# A minibinder for a replication-associated protein ORF2/G2P domain

This site asks a binder to cover a broad, largely nonpolar surface while accommodating the charged side chains and exposed backbone around it. The target is a replication-associated protein ORF2/G2P domain-containing protein from a marine sediment metagenome, and the binder is an 83-residue, three-helix minibinder. Every structure and every effect on binding described here comes from prediction, with nothing measured.

Target sequence: MCLLEEVTLLLKYDIIAEGISQAELKQAWGGFLTELGDRVGGWDWWATLTFRDRSEAEIARGWTKVGWKYSQTAFDRYMGLLRGLRGIGEPTWVRGREYQHWRGVPHFHALLGGVAHLRRDEAWSWWFERYGIARIEPYDRSLGAGFYLCKYVTKELGDIQFSKGLTLKT

Starting binder: MKKGTRIDQKDLKFFAKALQIVLKYAKKNNFSKEEAKKIAEELAKEFVKEFDKSNKGGINPEIVYNIMSHIIDIQLKKVFKED

The two are predicted to dock like this:
Amino acid sequence: MCLLEEVTLLLKYDIIAEGISQAELKQAWGGFLTELGDRVGGWDWWATLTFRDRSEAEIARGWTKVGWKYSQTAFDRYMGLLRGLRGIGEPTWVRGREYQHWRGVPHFHALLGGVAHLRRDEAWSWWFERYGIARIEPYDRSLGAGFYLCKYVTKELGDIQFSKGLTLKT
Amino acid sequence: MKKGTRIDQKDLKFFAKALQIVLKYAKKNNFSKEEAKKIAEELAKEFVKEFDKSNKGGINPEIVYNIMSHIIDIQLKKVFKED
């Protein structure tokens, strides 16, 4: 029986392990995300991306309800836009997604790198015209990535995704 | 295919519980902090492999291992802090 199998068996009777506290998990994520940013050329933007909800009339006319799949498609399209705006490289990013409790409408919180050459107001306007309210602010490394993102990436209801091709080796 | 790495917090919480068990066992058996860290790193490598299998290779093992490394450092300090 390998170490993993032995530990898994002991975890089945999981009355002796406390695991990691929420604060400790946030600390680990904060340290990791700050280090990740340093290795991939820096984070440039902190972004919150939200969606206007769809009315019953809009849905009846064939507009897509804002749900998990719709929001993911919107995020992917937005990253594609940022890649195309005045730039050649792909943006690097990490994002959390969560839902407003009582409406079920998702929203995103993201750190983005490789976008310093872009105008934030153009990026803001593109999202606003299509989806909803955005906040796009400069990233301040002195605060660290944990200041911006940790509560969102550690929430049980959210998920965390990273841009394709991210690596920690240079 | 346009894939990014996705990490579920429950997987990291599961790893942290397993890690705590292993580190407490190592301390009880008089392993040094450095020896315990090597064991923890091997545990993390095994968990990354298991998570990668579960996601059909859709996970970036470097990213997952590195967040696990930060968890290891925190838990080592917690378990071996009795000064």

The target presents a helix bearing A28, W29 and F32, flanked by a loop around G19 and by a strand and loop bearing F162, L166 and L168. Substitutions are always in the binder. Each design is built on and compared with the working design, the best so far.

## Helix 3 and the N-terminal region

G4Y/N66Y is predicted to bind more weakly than the starting binder. Y4 rests on target Q161, which glycine only grazed. On helix 3, Y66 keeps the asparagine's contacts with target F32 and L168, reaches R39 and hydrogen-bonds to E35. These added contacts do not explain the loss, and either tyrosine could be responsible.

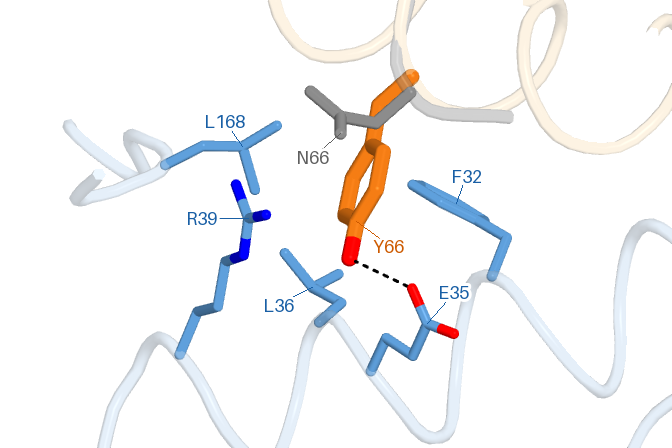
N66Y beside target F32, E35, R39 and L168, with the old side chain gray, the new one orange and target residues blue. These views use one predicted model apiece and draw its polar contacts as dashes; some don't hold up in repeat predictions, and the text doesn't count them.

T5G/Q9R is predicted to be severely damaging. Loop residue T5 lies against target F162, which glycine scarcely reaches. On helix 1, Q9 packs on target W29 and hydrogen-bonds to it and to the V153 backbone, whereas arginine turns to Q22 and L25. Both lost anchors plausibly matter, and glycine may also loosen the loop.

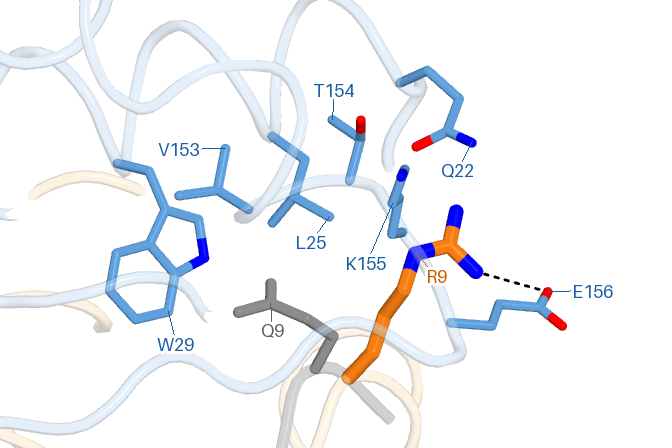
Q9R among target Q22, L25, W29 and V153.

E62D/I74V is predicted to bind more tightly and becomes the working design. E62 only skims target T167 and L168, while the shorter aspartate lies against K169, a suitable neighbor for an acid. V74 covers target E24, Q27 and A28, as isoleucine did. Binder Q75 also trades its hydrogen bond to the target G19 backbone for one to E24. The smaller residues may let helix 3 settle differently, but neither can be credited alone.

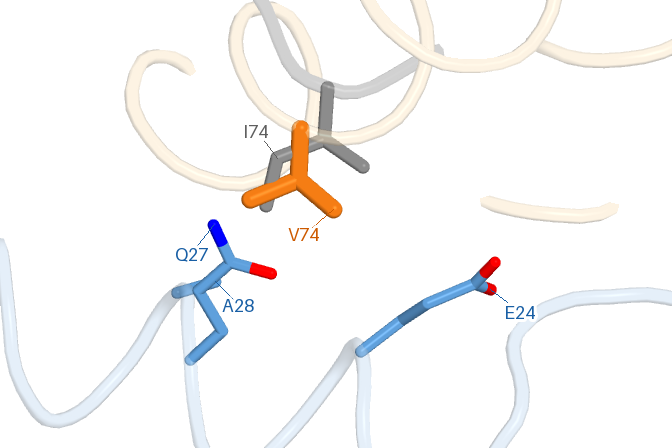
I74V against target E24, Q27 and A28.

## Helix 1 and the nonpolar center

For K17F/Q20F, the prediction is much weaker binding. K17 makes little contact in the working design, and phenylalanine there meets target I16 and G19. F20 stays against G19 but cannot reproduce the glutamine's hydrogen bonds to the E18 and G19 backbone. Covering that polar backbone with rings may be costly.

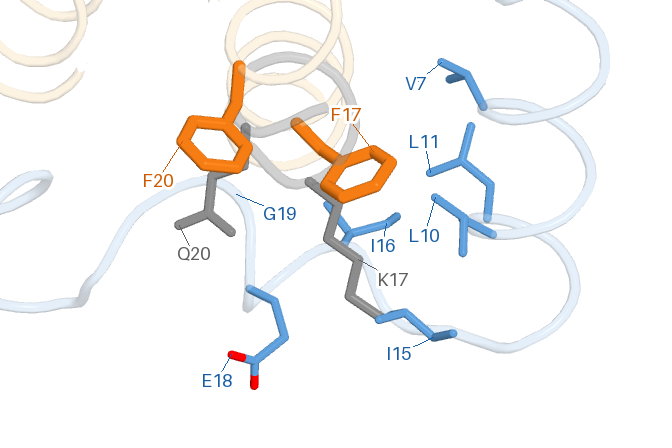
K17F and Q20F near target I16, E18 and G19.

K17P/V74T is also predicted to be highly damaging, and no reliable bound arrangement emerges. K17 only brushes target A17 and G19, but proline removes a backbone NH within helix 1 and could disrupt it. Threonine adds a hydroxyl where V74 meets target E24, Q27 and A28. Proline is the likelier culprit on chemical grounds.

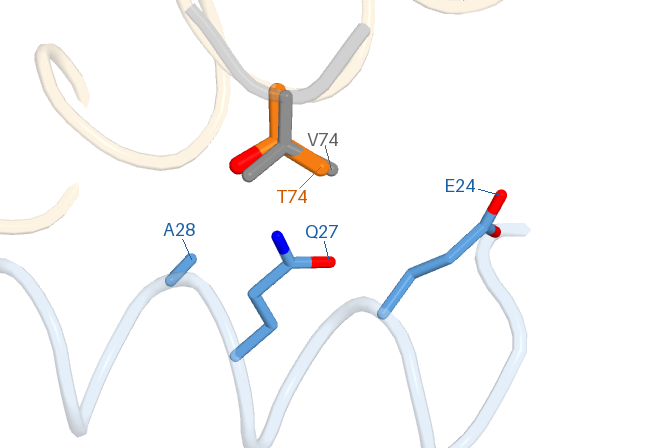
V74T with target E24, Q27 and A28.

With I7R/I63V, binding is predicted to be far weaker, again without a trustworthy pose. In the working design, loop residue I7 touches target W29 and F162 and pairs with the I160 backbone, while I63 on helix 3 sits against F32, F162 and L166. Adding charge to this nonpolar surface while trimming its cover probably undermines the center of the interface.

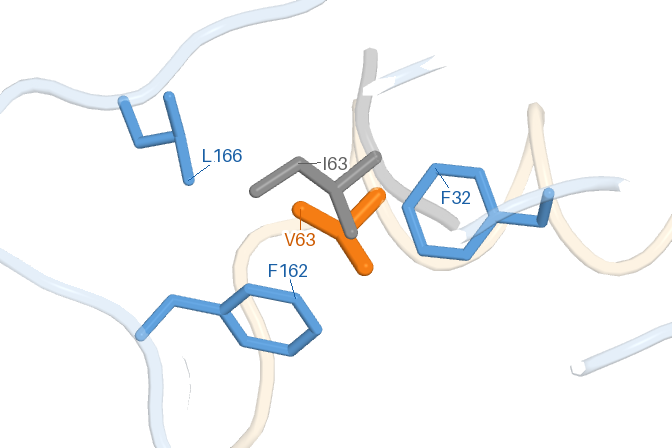
I63V near target F32, F162 and L166.

## The N-terminal loop and the F32 surface

K2R/R6I is predicted to be tolerated, with no real gain, and is not kept. Residue 2 moves from the fringe of target K164 to a salt bridge with E90, close to the like-charged R83. I6 rests on target Q161, giving up the arginine's W68 contact and D159 salt bridge but escaping R95 and R97. Attraction and repulsion may roughly cancel at both positions.

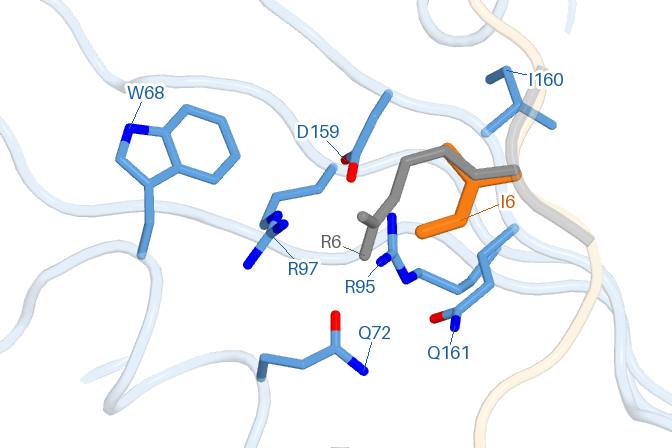
R6I near target W68, R95, R97, D159 and Q161.

N66M/I67M is predicted to be advantageous and is carried forward. M66 extends the asparagine's contacts with target F32 and L168 to E35, L36 and R39, while M67 retains the isoleucine's contacts with A28, W29 and F32. Binder I7, I59 and I63 gain packing on target F32, F162 and L36, respectively, although I7 loses its backbone pairing and R6 its salt bridge. Flexible, nonpolar methionine may fit this surface better than the earlier rigid Y66, which had no L36 contact, though neither is tested alone.

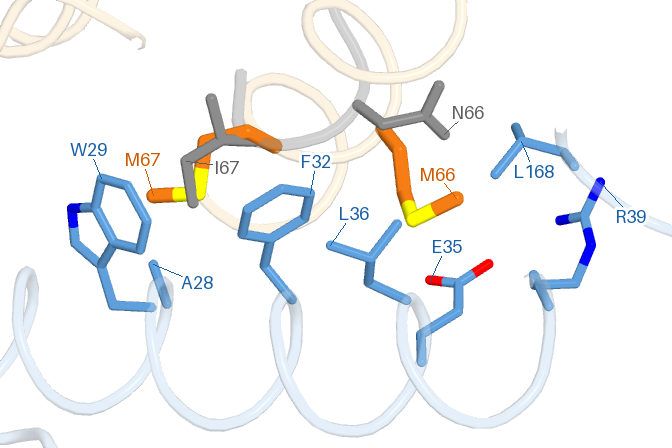
N66M and I67M over target A28, W29, F32, E35, L36, R39 and L168.

## Helix 2 and the acidic rim

E46R/K78R leaves predicted binding about the same, so the working design stands. Residue 46 goes from grazing target L4 to having no stable partner. R78 preserves the lysine's salt bridge with target E24, adds one with E18 and hydrogen-bonds to the G19 backbone. Such exposed interactions compete with water, which may be why they add so little.

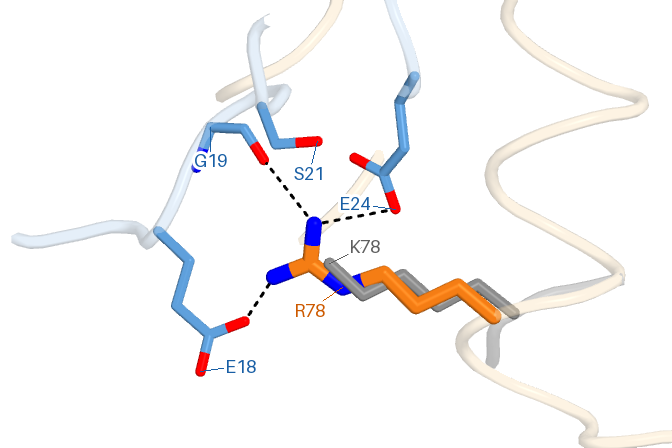
K78R with target E18, G19 and E24.

I39Q/E50P is likewise predicted to be neutral and is set aside. Q39 lies against target L3, which isoleucine hardly reached, and binder V22 also gains contact there. Proline drops the marginal contact of E50 with target L4. Both helix 2 positions appear peripheral.

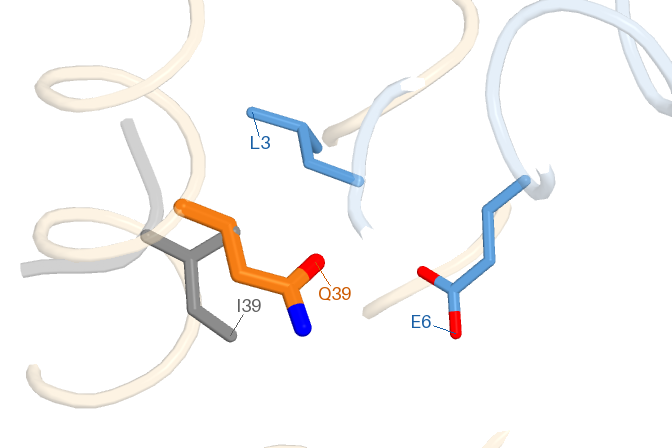
I39Q near target L3 and E6.

## Around W29 and L166

K10L/M67Q is predicted to bind more weakly and is dropped. Neither lysine nor leucine at position 10 engages the target steadily. Q67 still touches target W29 and F32 but loses the methionine's A28 contact, and binder I7 comes away from F32 and F162. A polar amide in this nonpolar cluster is the more plausible cause.

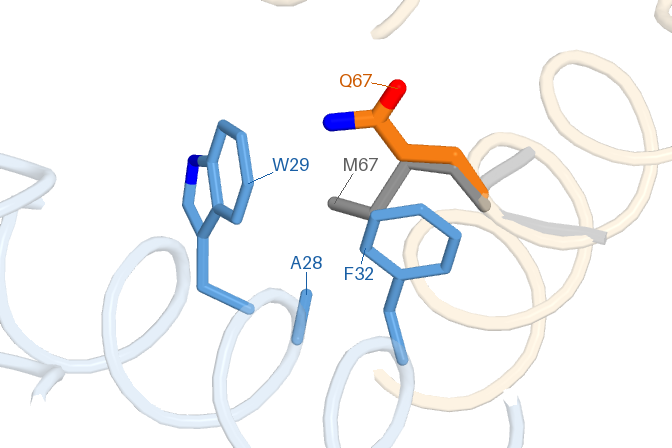
M67Q against target A28, W29 and F32.

A large loss of affinity is predicted for N60L/I63E. L60 rests on target T167, which asparagine only brushed. I63 packs among target F32, L36, L166 and L168, but glutamate contacts just T167 and L168. A carboxylate is expensive to bury, so it probably abandons the hydrophobic patch. This fits the earlier result with I7R/I63V.

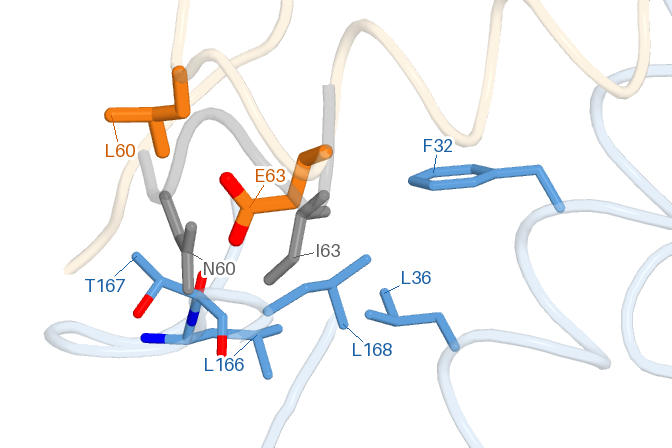
N60L and I63E near target F32, L36, L166, T167 and L168.

Q9K/D62P is predicted to be tolerated, without displacing the working design. Lysine exchanges the glutamine's interactions with target W29 and V153 for an E156 salt bridge and contact with G158. Residue 62 stays at the edge of target L168. Binder R6 regains its D159 salt bridge and I7 its backbone pairing, perhaps offsetting the losses. Q9 is thus replaceable here, so losing its hydrogen bonds may not fully explain T5G/Q9R.

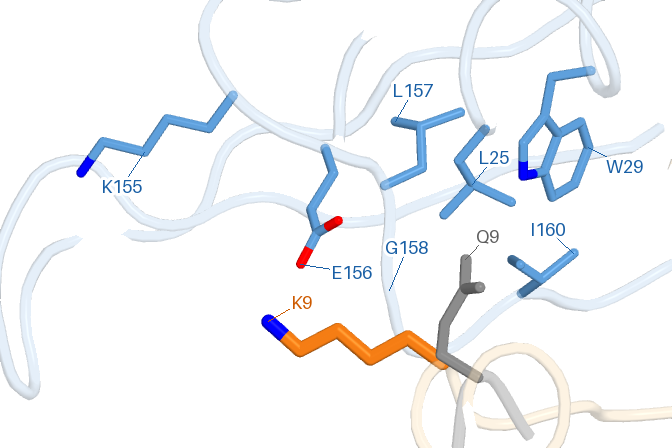
Q9K near target W29, E156 and G158.

## The edges of the helical bundle

I39F/V74K has little predicted effect and is not retained. F39 remains barely within reach of target L3. K74 hydrogen-bonds to target Q27 but gives up the valine's packing on E24 and A28. Position 74 evidently can hold a polar residue, which strengthens the suspicion of proline in K17P/V74T.

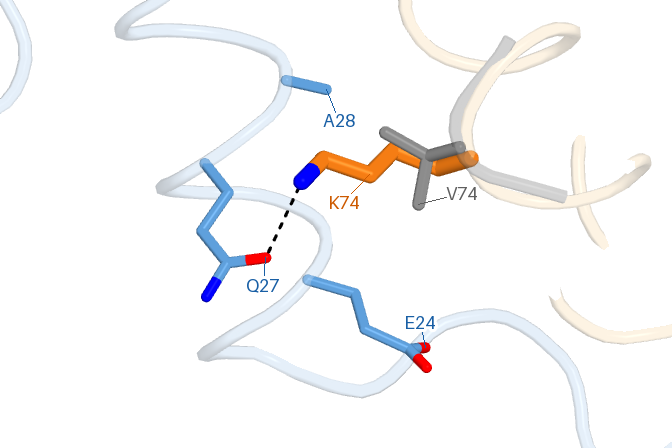
V74K beside target E24, Q27 and A28.

Predicted affinity is also essentially unchanged for A16G/I39V, which is not adopted. Glycine gives up most of the alanine's contact with target I20, and V39 loses the slight touch on L3. Binder L12 gains packing on target L25, which may compensate.

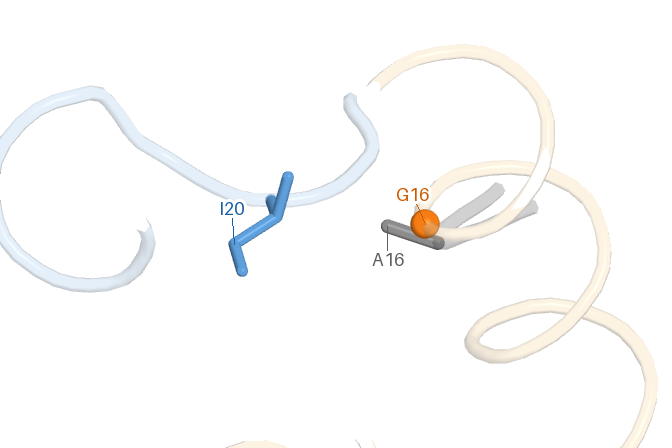
A16G next to target I20.

K17W/M67F is predicted to bind about as tightly as the working design, which stays. Tryptophan packs on target V7, L11 and A17, where lysine made only glancing contact. F67 covers target A28, W29 and F32 as methionine does, though binder I7 loses F32 and Q9 its packing on W29. Both positions can accept a ring, which points toward Q20F as the problem in K17F/Q20F.

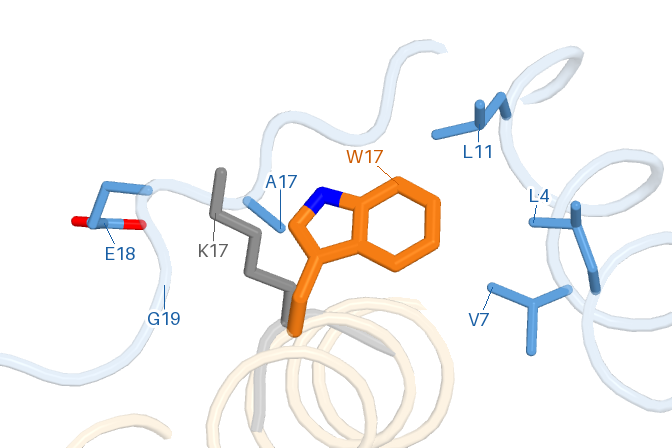
K17W near target V7, L11 and A17.

Q20R/E50N is predicted to be tolerated but brings no improvement to keep. Arginine replaces the glutamine's hydrogen bonds to the target E18 and G19 backbone with a salt bridge to E18, and N50 loses the faint L4 contact. Position 20 may simply need a polar interaction with this loop, which phenylalanine cannot offer.

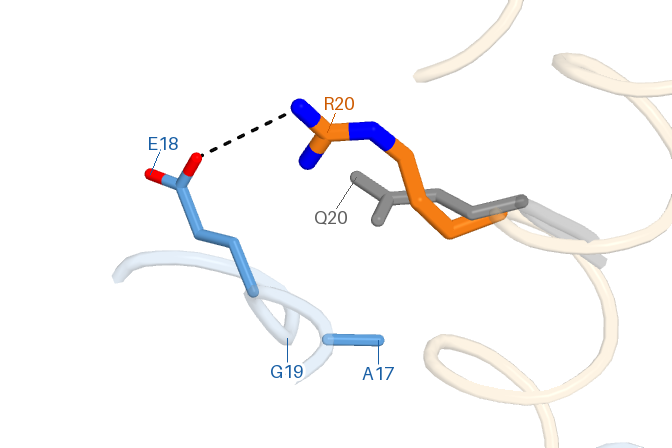
Q20R beside target A17, E18 and G19.

F14E/H70S makes no appreciable difference to predicted binding and is not carried forward. Glutamate loses the phenylalanine's packing on target L11. Serine gives up the histidine's G31 contact and E35 hydrogen bond, but still touches A28 and F32 and hydrogen-bonds to their backbone. Neither large ring appears essential.

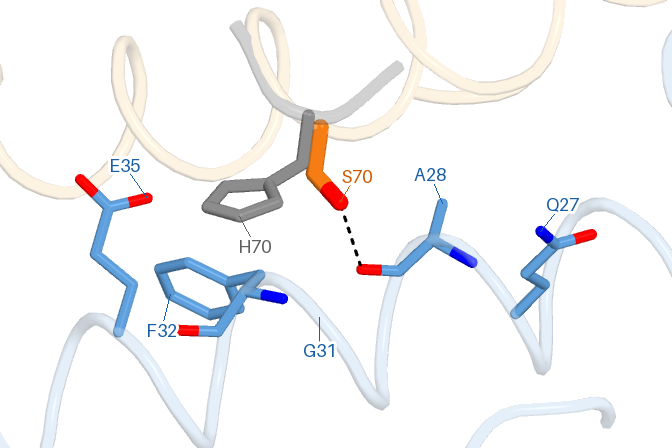
H70S against target A28, G31, F32 and E35.

## The complete interface

The best design combines E62D/N66M/I67M/I74V. It has a confidently modelled interface and is predicted to bind much more tightly than the starting binder.

Final binder: MKKGTRIDQKDLKFFAKALQIVLKYAKKNNFSKEEAKKIAEELAKEFVKEFDKSNKGGINPDIVYMMMSHIIDVQLKKVFKED

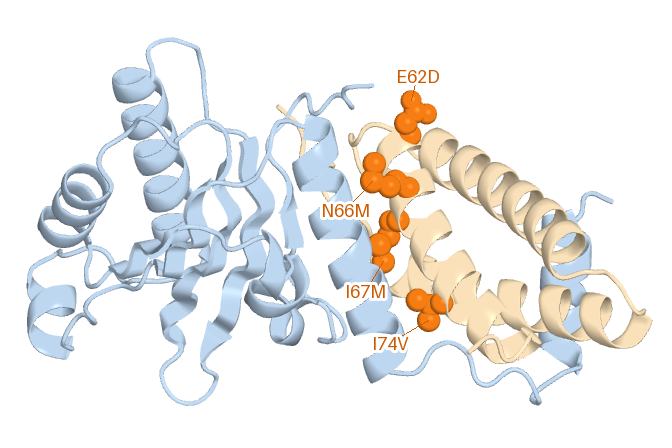
The final complex, with the target pale blue, the binder pale orange and the side chains that differ from the start as orange spheres.

## What the target asks of a binder

The predictions favor continuous nonpolar cover of target W29, F32, L36, F162, L166 and L168, supplied chiefly by binder positions 7, 63, 66 and 67. The favored residues are isoleucine at 7 and 63 and methionine at 66 and 67, with phenylalanine also accommodated at 67. Because substitutions come in pairs, these individual preferences remain inferences.

Around that center, the predictions support keeping T5 against the target F162 strand, glutamine or lysine at 9, and glutamine or arginine at 20 for the E18–G19 loop. D62 and V74 are favored as a pair, and a basic residue at 78 complements target E24. Extra rim salt bridges and the helix 2 substitutions tried bring no predicted gain.

The main things to avoid are charged or polar side chains at 7, 63 and 67, a smaller residue at 63, proline at 17 and phenylalanine at 20. The pairs G4Y/N66Y and T5G/Q9R are also predicted to weaken binding.